Designing a minibinder against a Paenibacillus monooxygenase

How do you cover a surface that is greasy and charged at once? On this antibiotic biosynthesis monooxygenase from Paenibacillus, a helical stretch mixes tryptophan, valine and leucine with lysine, glutamate and arginine, beside a group of strands. A binder must bury the oily groups without leaving polar ones short of partners.

The target sequence: MYIEMLTIVVQEGFAEQVAARFTAPAEVEKAEGFLDLSVMAKRPSKGEQEVIVMIRWSSEAHWKAWEVSEPHLEGHRRERERGKPPFVVSSKSAVYAVHATKGPAGAE

The starting design, a 91-residue minibinder: GKKGKLIYLFPYKPDPEDVISLAIHAIEVAEKKGDEASTKHAVEFIRDLLEHAKSQLSEKEFRSVVKSIYREAKKKGFAEVYLDVLLEALR

This is the structural model for those sequences.
Amino acid sequence: MYIEMLTIVVQEGFAEQVAARFTAPAEVEKAEGFLDLSVMAKRPSKGEQEVIVMIRWSSEAHWKAWEVSEPHLEGHRRERERGKPPFVVSSKSAVYAVHATKGPAGAE
Amino acid sequence: GKKGKLIYLFPYKPDPEDVISLAIHAIEVAEKKGDEASTKHAVEFIRDLLEHAKSQLSEKEFRSVVKSIYREAKKKGFAEVYLDVLLEALR
């Protein structure tokens, strides 16, 4: 499993707009190896709020295949035209290989 | 269509190591296939990836990333077309 983490700091009050944009139907959901996408918000602090978008992929190979794909390239071109929303203070991405996972105790 | 559509993949500051890894991966995929269509796709992908990185990274970080890709591409003996795209990005 391979996890893509987008860390997005927004002006306080805009976390719901980030969630709405990332939960709208998109090409990424159709990609082979896409597992799910979760949007998480940290408690606001000093007029800002950190939002995490976590995308789970079956493998690093699936994530790489998506990243170099035509639908992803097309989406990049569209987002470049729009630019960053004004309520976004900063944003960054990082990816992680899952080395270990624990399940609930007593799972069947 | 109307500008201002969904930003489901809006631009983020990428991890420089991921930019390097993805650029090299795109070339490796194209080199393995060996056809003109795959080469054109990889060149287009690299241009878009570097345009995005340029918009999000500092100039110093961006130039370091491109030079790192160039060095690895040259070490691996990748085709001249990829080296040219990387040099174009440094202008």

Every structure here is computed rather than measured, and so is every verdict on whether a change strengthens, weakens or maintains binding. Each step alters the binder and is compared with the parent, the best design so far.

Step 1. Leu6→Lys and Phe10→Tyr, both in the binder's N-terminal loop, have a positive predicted effect. Leu6 only grazed the target, and lysine finds no lasting partner. The ring at position 10 leaves the target's nonpolar Ile8, Pro85 and Val88 for Glu79, while binder Tyr8 picks up target Arg82 and binder Leu9 picks up target Val18. The loop may sit better, but neither substitution can be credited alone. Both pass into the parent.

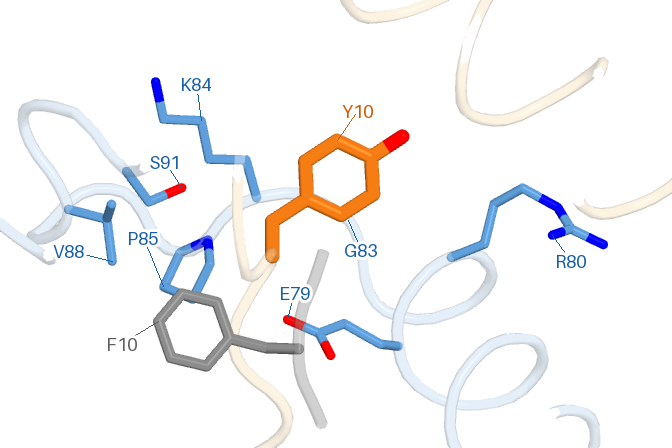
Phe10→Tyr near target Glu79, Pro85 and Val88, with the old side chain gray, the new one orange and target residues blue. Each close-up shows one of several predicted models, with close polar atoms joined by dashes; the discussion ignores those that don't recur across predictions.

Step 2. Ser21→Asp in the first helix and Glu44→Val in the second come out neutral in the prediction. Asp21 turns a hydrogen bond with target Lys64 into a salt bridge, but sits near the like-charged Glu60. Val44 escapes a similar repulsion from target Glu70, yet gives up the salt bridge to Arg77. Gains and losses may cancel, and the parent stays.

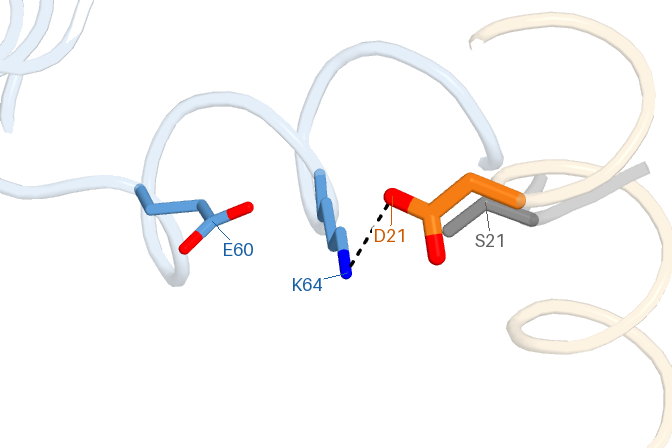
Ser21→Asp with target Glu60 and Lys64.

Step 3. For His25→Tyr, in the first helix, the predicted effect is positive. Both rings rest on target Lys64 and Val68, so no new partner explains it. The larger tyrosine plausibly covers the valine and the lysine's hydrocarbon stem more fully. Tyr25 joins the parent.

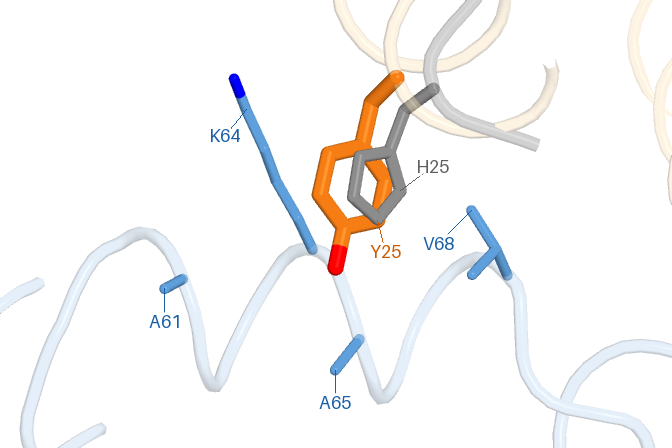
His25→Tyr with target Ala61, Lys64, Ala65 and Val68.

Step 4. Tyr25→Met, with His41→Arg in the second helix, has a strongly negative predicted effect. No reliable complex emerges, so the new contacts are unknown. In the parent, Tyr25 covers target Lys64 and Val68, while His41 hydrogen-bonds to the Val68 backbone and leans on Glu70. Trading either ring for a flexible chain could be responsible.

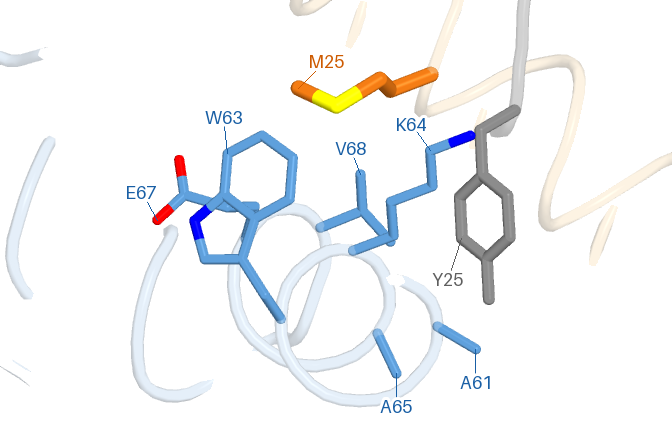
Tyr25→Met with target Trp63, Lys64, Glu67 and Val68.

Step 5. Ile7→Ser, in the loop, leaves predicted binding essentially unchanged. Isoleucine lay against target Gln17, Pro85 and Phe87. Serine touches Phe22 instead and still hydrogen-bonds to Arg21 through its backbone. The branched side chain seems dispensable, but with nothing gained the parent keeps it.

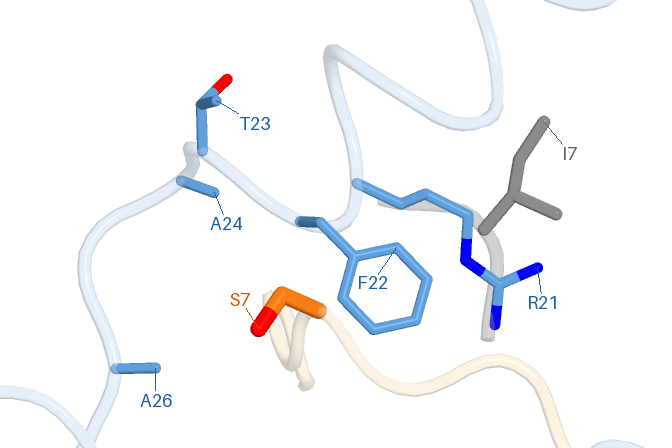
Ile7→Ser near target Arg21 and Phe22, with the old binder laid onto the new pose.

Step 6. With Pro14→Leu in the loop and Ala26→Leu in the first helix, the predicted effect is strongly negative. The variant has no trustworthy placement on the target. The original residues only brushed target Ser93 and Val68, respectively. Losing proline could loosen the loop, or Leu26 could crowd Val68; the pair cannot tell us which.

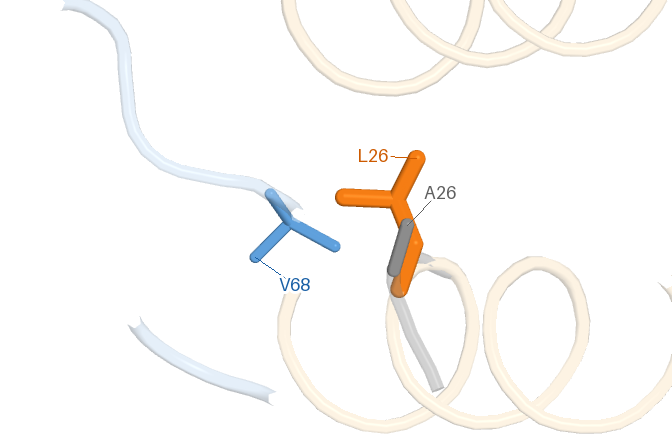
Ala26→Leu beside target Val68.

Step 7. The predicted effect of Asp48→Trp, in the second helix, is negative. Aspartate touched target Leu73, hydrogen-bonded to His76 and formed a salt bridge with Arg80. Tryptophan lies against Leu73 and His76 but makes neither polar interaction, and binder His52 loses His76. Extra surface apparently cannot replace a well-paired charge.

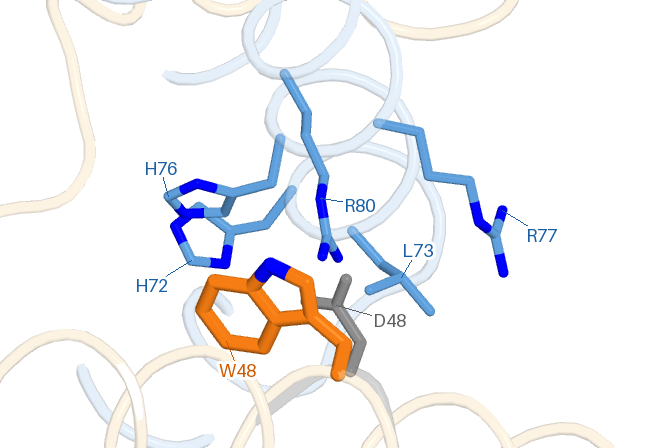
Asp48→Trp with target Leu73, His76 and Arg80.

Step 8. Phe45→Asn, also in the second helix, is negative in its predicted effect. The phenyl ring covered target Glu67 and Val68. Asparagine hydrogen-bonds to the Val68 backbone and touches Leu73, while the binder shifts and its loop contacts rearrange. The new bond probably does not repay the lost nonpolar cover.

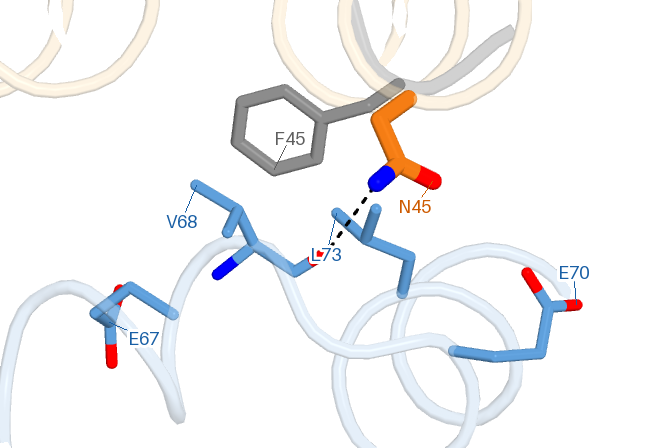
Phe45→Asn with target Glu67, Val68, Glu70 and Leu73.

Step 9. Two loop substitutions, Ile7→Ala and Tyr10→Met, are together predicted to be neutral. Ala7 is left touching target Arg21. Where Tyr10 rested on target His76 and Glu79, methionine reaches a nonpolar cluster of Ile8, Val18, Phe22, Pro85 and Val88, keeping the backbone hydrogen bond to Glu79. The loop seems to have comparable ways of settling, and the parent stands.

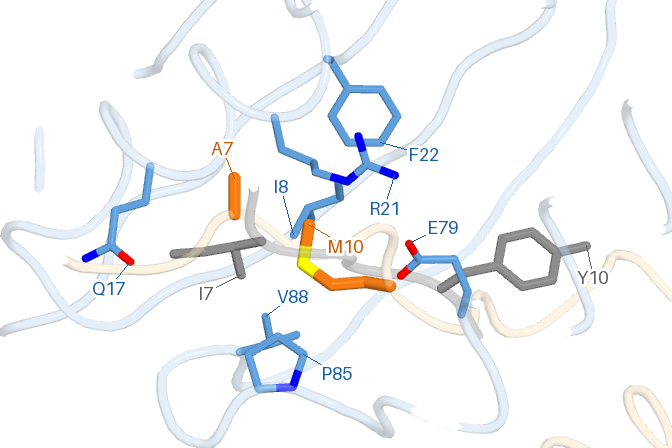
Tyr10→Met and Ile7→Ala with target Ile8, Arg21, Phe22, Glu79, Pro85 and Val88.

Step 10. Ile7→Ala alone also has a neutral predicted effect and is not kept. Alanine loses the isoleucine's contacts and merely skims target Pro85. As with serine, this suggests that the side chain contributes little, and it implies that Met10 was not hiding a large loss.

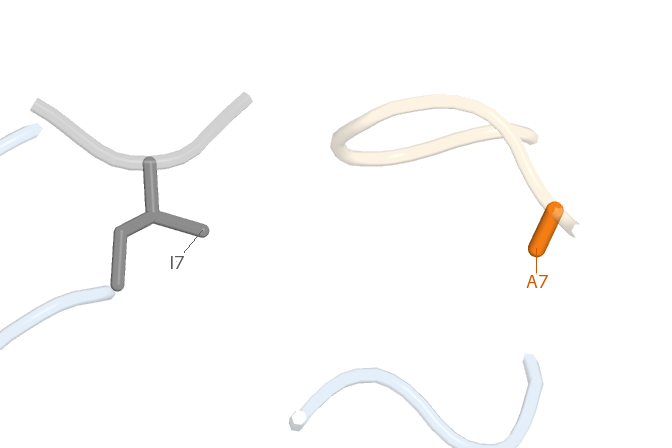
Ile7→Ala with the old binder laid onto the new pose and no target residue near enough to draw.

Step 11. Leu22→Asp, in the first helix, produces a strongly negative predicted effect. No dependable binding arrangement is found. Leucine nestles among target Trp63, Lys64 and Glu67, so a carboxylate here would likely be shielded from water and close to another acid. The nearby lysine does not appear to compensate.

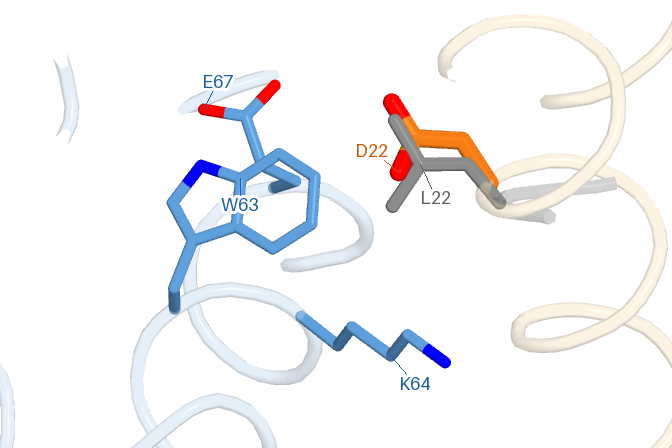
Leu22→Asp with target Trp63, Lys64 and Glu67, the variant laid onto the earlier design's pose.

Step 12. Pairing Phe45→Leu with Asp48→Asn in the second helix gives a negative predicted effect. The binder shifts, and Leu45 touches target Leu73 in place of Glu67 and Val68. Asn48 hydrogen-bonds to target Arg77 but loses the links to His76 and Arg80. Even these conservative substitutions remove a ring and a charge, and either loss could matter.

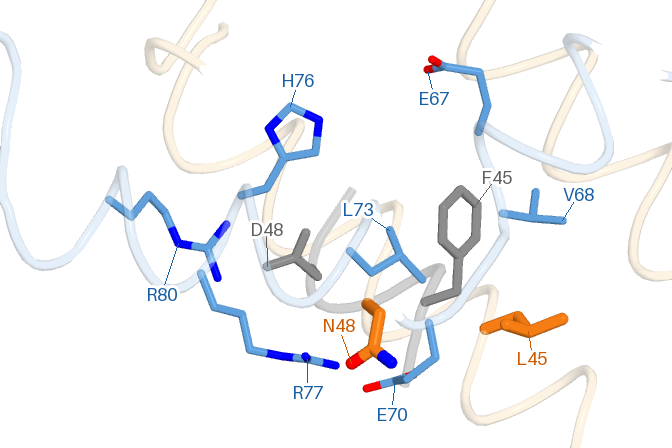
Asp48→Asn and Phe45→Leu with target Glu67, Val68, Leu73, His76, Arg77 and Arg80.

Step 13. Tyr8→Trp, in the loop, makes no appreciable predicted difference. The bigger ring stays on target Arg21 and Glu79 and exchanges Arg82 for Pro85. Its neighbors swap partners too, and binder Lys6 comes near the like-charged target Arg78. This looks like an even trade, so Tyr8 stays.

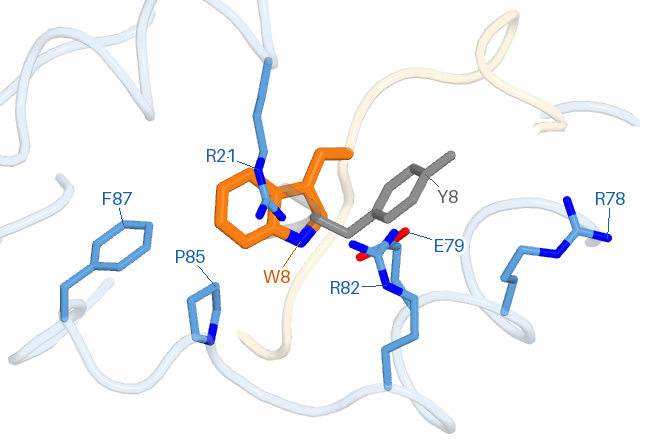
Tyr8→Trp with target Arg21, Glu79, Arg82 and Pro85.

Step 14. For the loop substitution Lys13→Ser, the predicted effect is strongly positive. Lysine made backbone hydrogen bonds with target Ser91 and Ser93 and lay against Lys92, whereas serine hardly reaches Ser93. That local loss cannot explain the gain. The binder shifts, however, bringing its Ile7 to target Lys84 and its Tyr8 to His76, so the benefit may come from reseating the loop. Ser13 enters the parent.

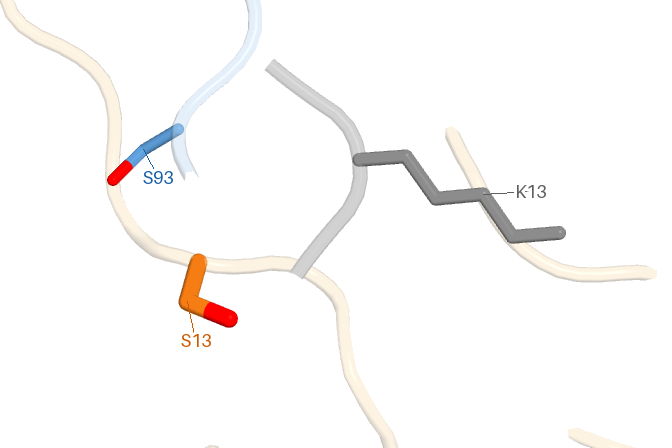
Lys13→Ser near target Ser93, with the old binder laid onto the new pose.

Step 15. Asp48→Ala, in the second helix, carries a strongly negative predicted effect. Alanine forfeits the bonds to target His76 and Arg80 and scarcely meets Leu73. Binder Tyr8 and Tyr12 also lose their hydrogen bonds to Arg80 and His76, respectively. The carboxylate may organize a wider polar network, consistent with the setbacks in steps 7 and 12.

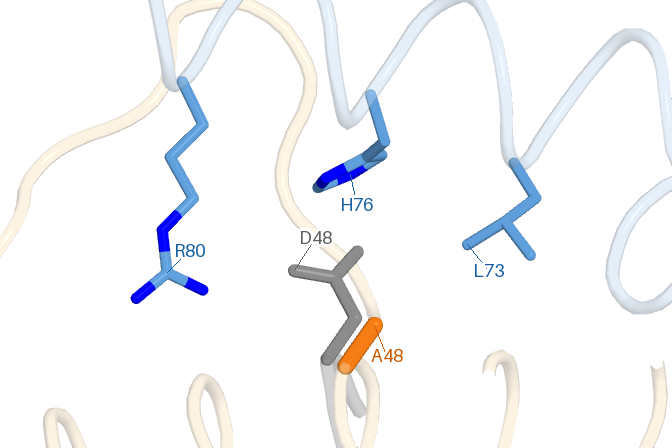
Asp48→Ala with target Leu73, His76 and Arg80.

Step 16. Back in the loop, the predicted effect of Ser13→Ala is strongly negative. Both residues make only glancing contact with the target, though binder Tyr10 loses its backbone hydrogen bond to target Glu79 and binder Glu44 leaves Leu73. Small size alone is evidently not serine's advantage. Its hydroxyl may favor a useful loop shape, but the contacts do not establish this.

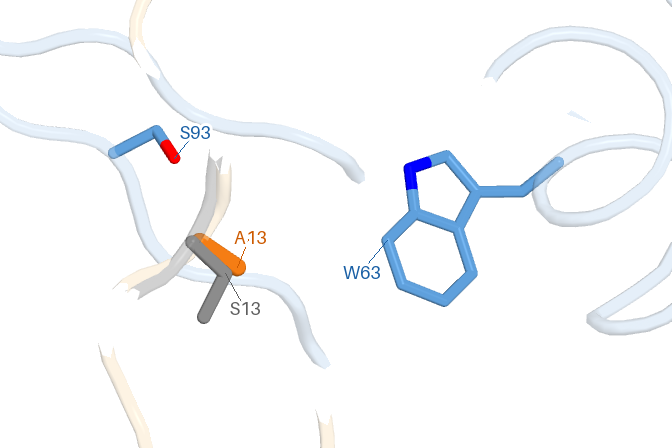
Ser13→Ala with target Trp63 and Ser93.

Step 17. His41→Tyr, in the second helix, registers a negative predicted effect. Histidine hydrogen-bonded to target Glu70 and the Val68 backbone and lay against Glu70 and Leu73. Tyrosine reaches the same residues and adds a backbone hydrogen bond with Ser69. The contacts leave the decline unexplained, though the larger ring may fit less comfortably.

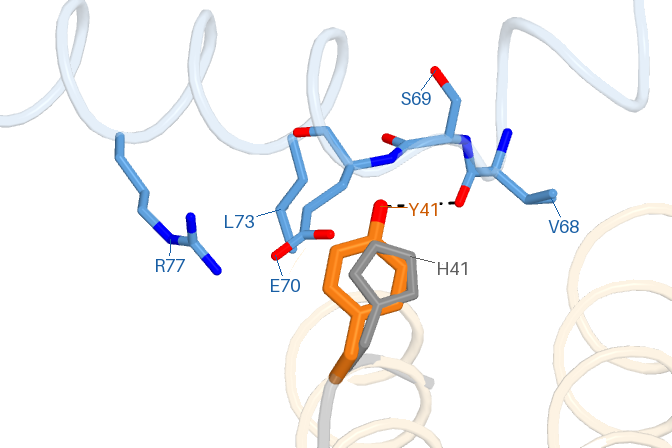
His41→Tyr with target Val68, Ser69, Glu70 and Leu73.

The best design overall comes from step 14 and carries Leu6→Lys, Phe10→Tyr, Lys13→Ser and His25→Tyr. It has a confidently modelled interface and is predicted to bind far better than the start.

Its sequence: GKKGKKIYLYPYSPDPEDVISLAIYAIEVAEKKGDEASTKHAVEFIRDLLEHAKSQLSEKEFRSVVKSIYREAKKKGFAEVYLDVLLEALR

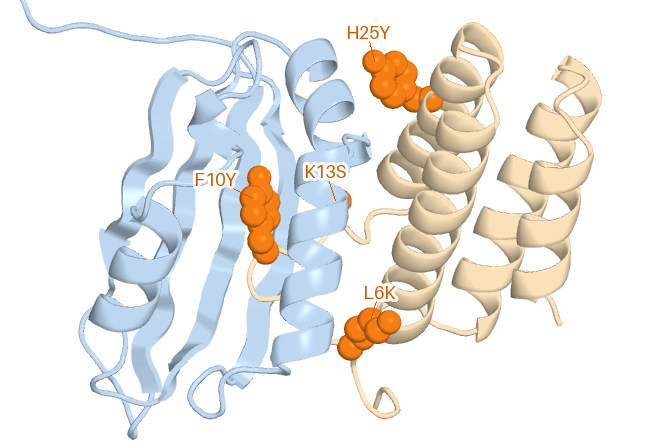
The whole final complex, with the target pale blue, the binder pale orange and side chains that differ from the start as orange spheres.

What does this target want? The predictions favor nonpolar cover over its Trp63 to Val68 stretch, supplied by the binder's Leu22, Tyr25 and Phe45. Next to that, they favor histidine at binder position 41 and aspartate at 48, the latter paired with target His76 and Arg80. In the loop they prefer serine at 13 to lysine or alanine. Binder Leu9 and Tyr10 end up against target Phe22, with backbone hydrogen bonds to Glu79, while positions 7 and 8 tolerated substitution, at least before the loop was reseated.

The predictions argue against an acid at binder position 22, a small polar residue at 45, tyrosine at 41 and removing the charge at 48. Leucines at 14 and 26, and Met25 with Arg41, are disfavored only as pairs. Throughout, matching the local chemistry is a better guide than adding bulk or collecting contacts.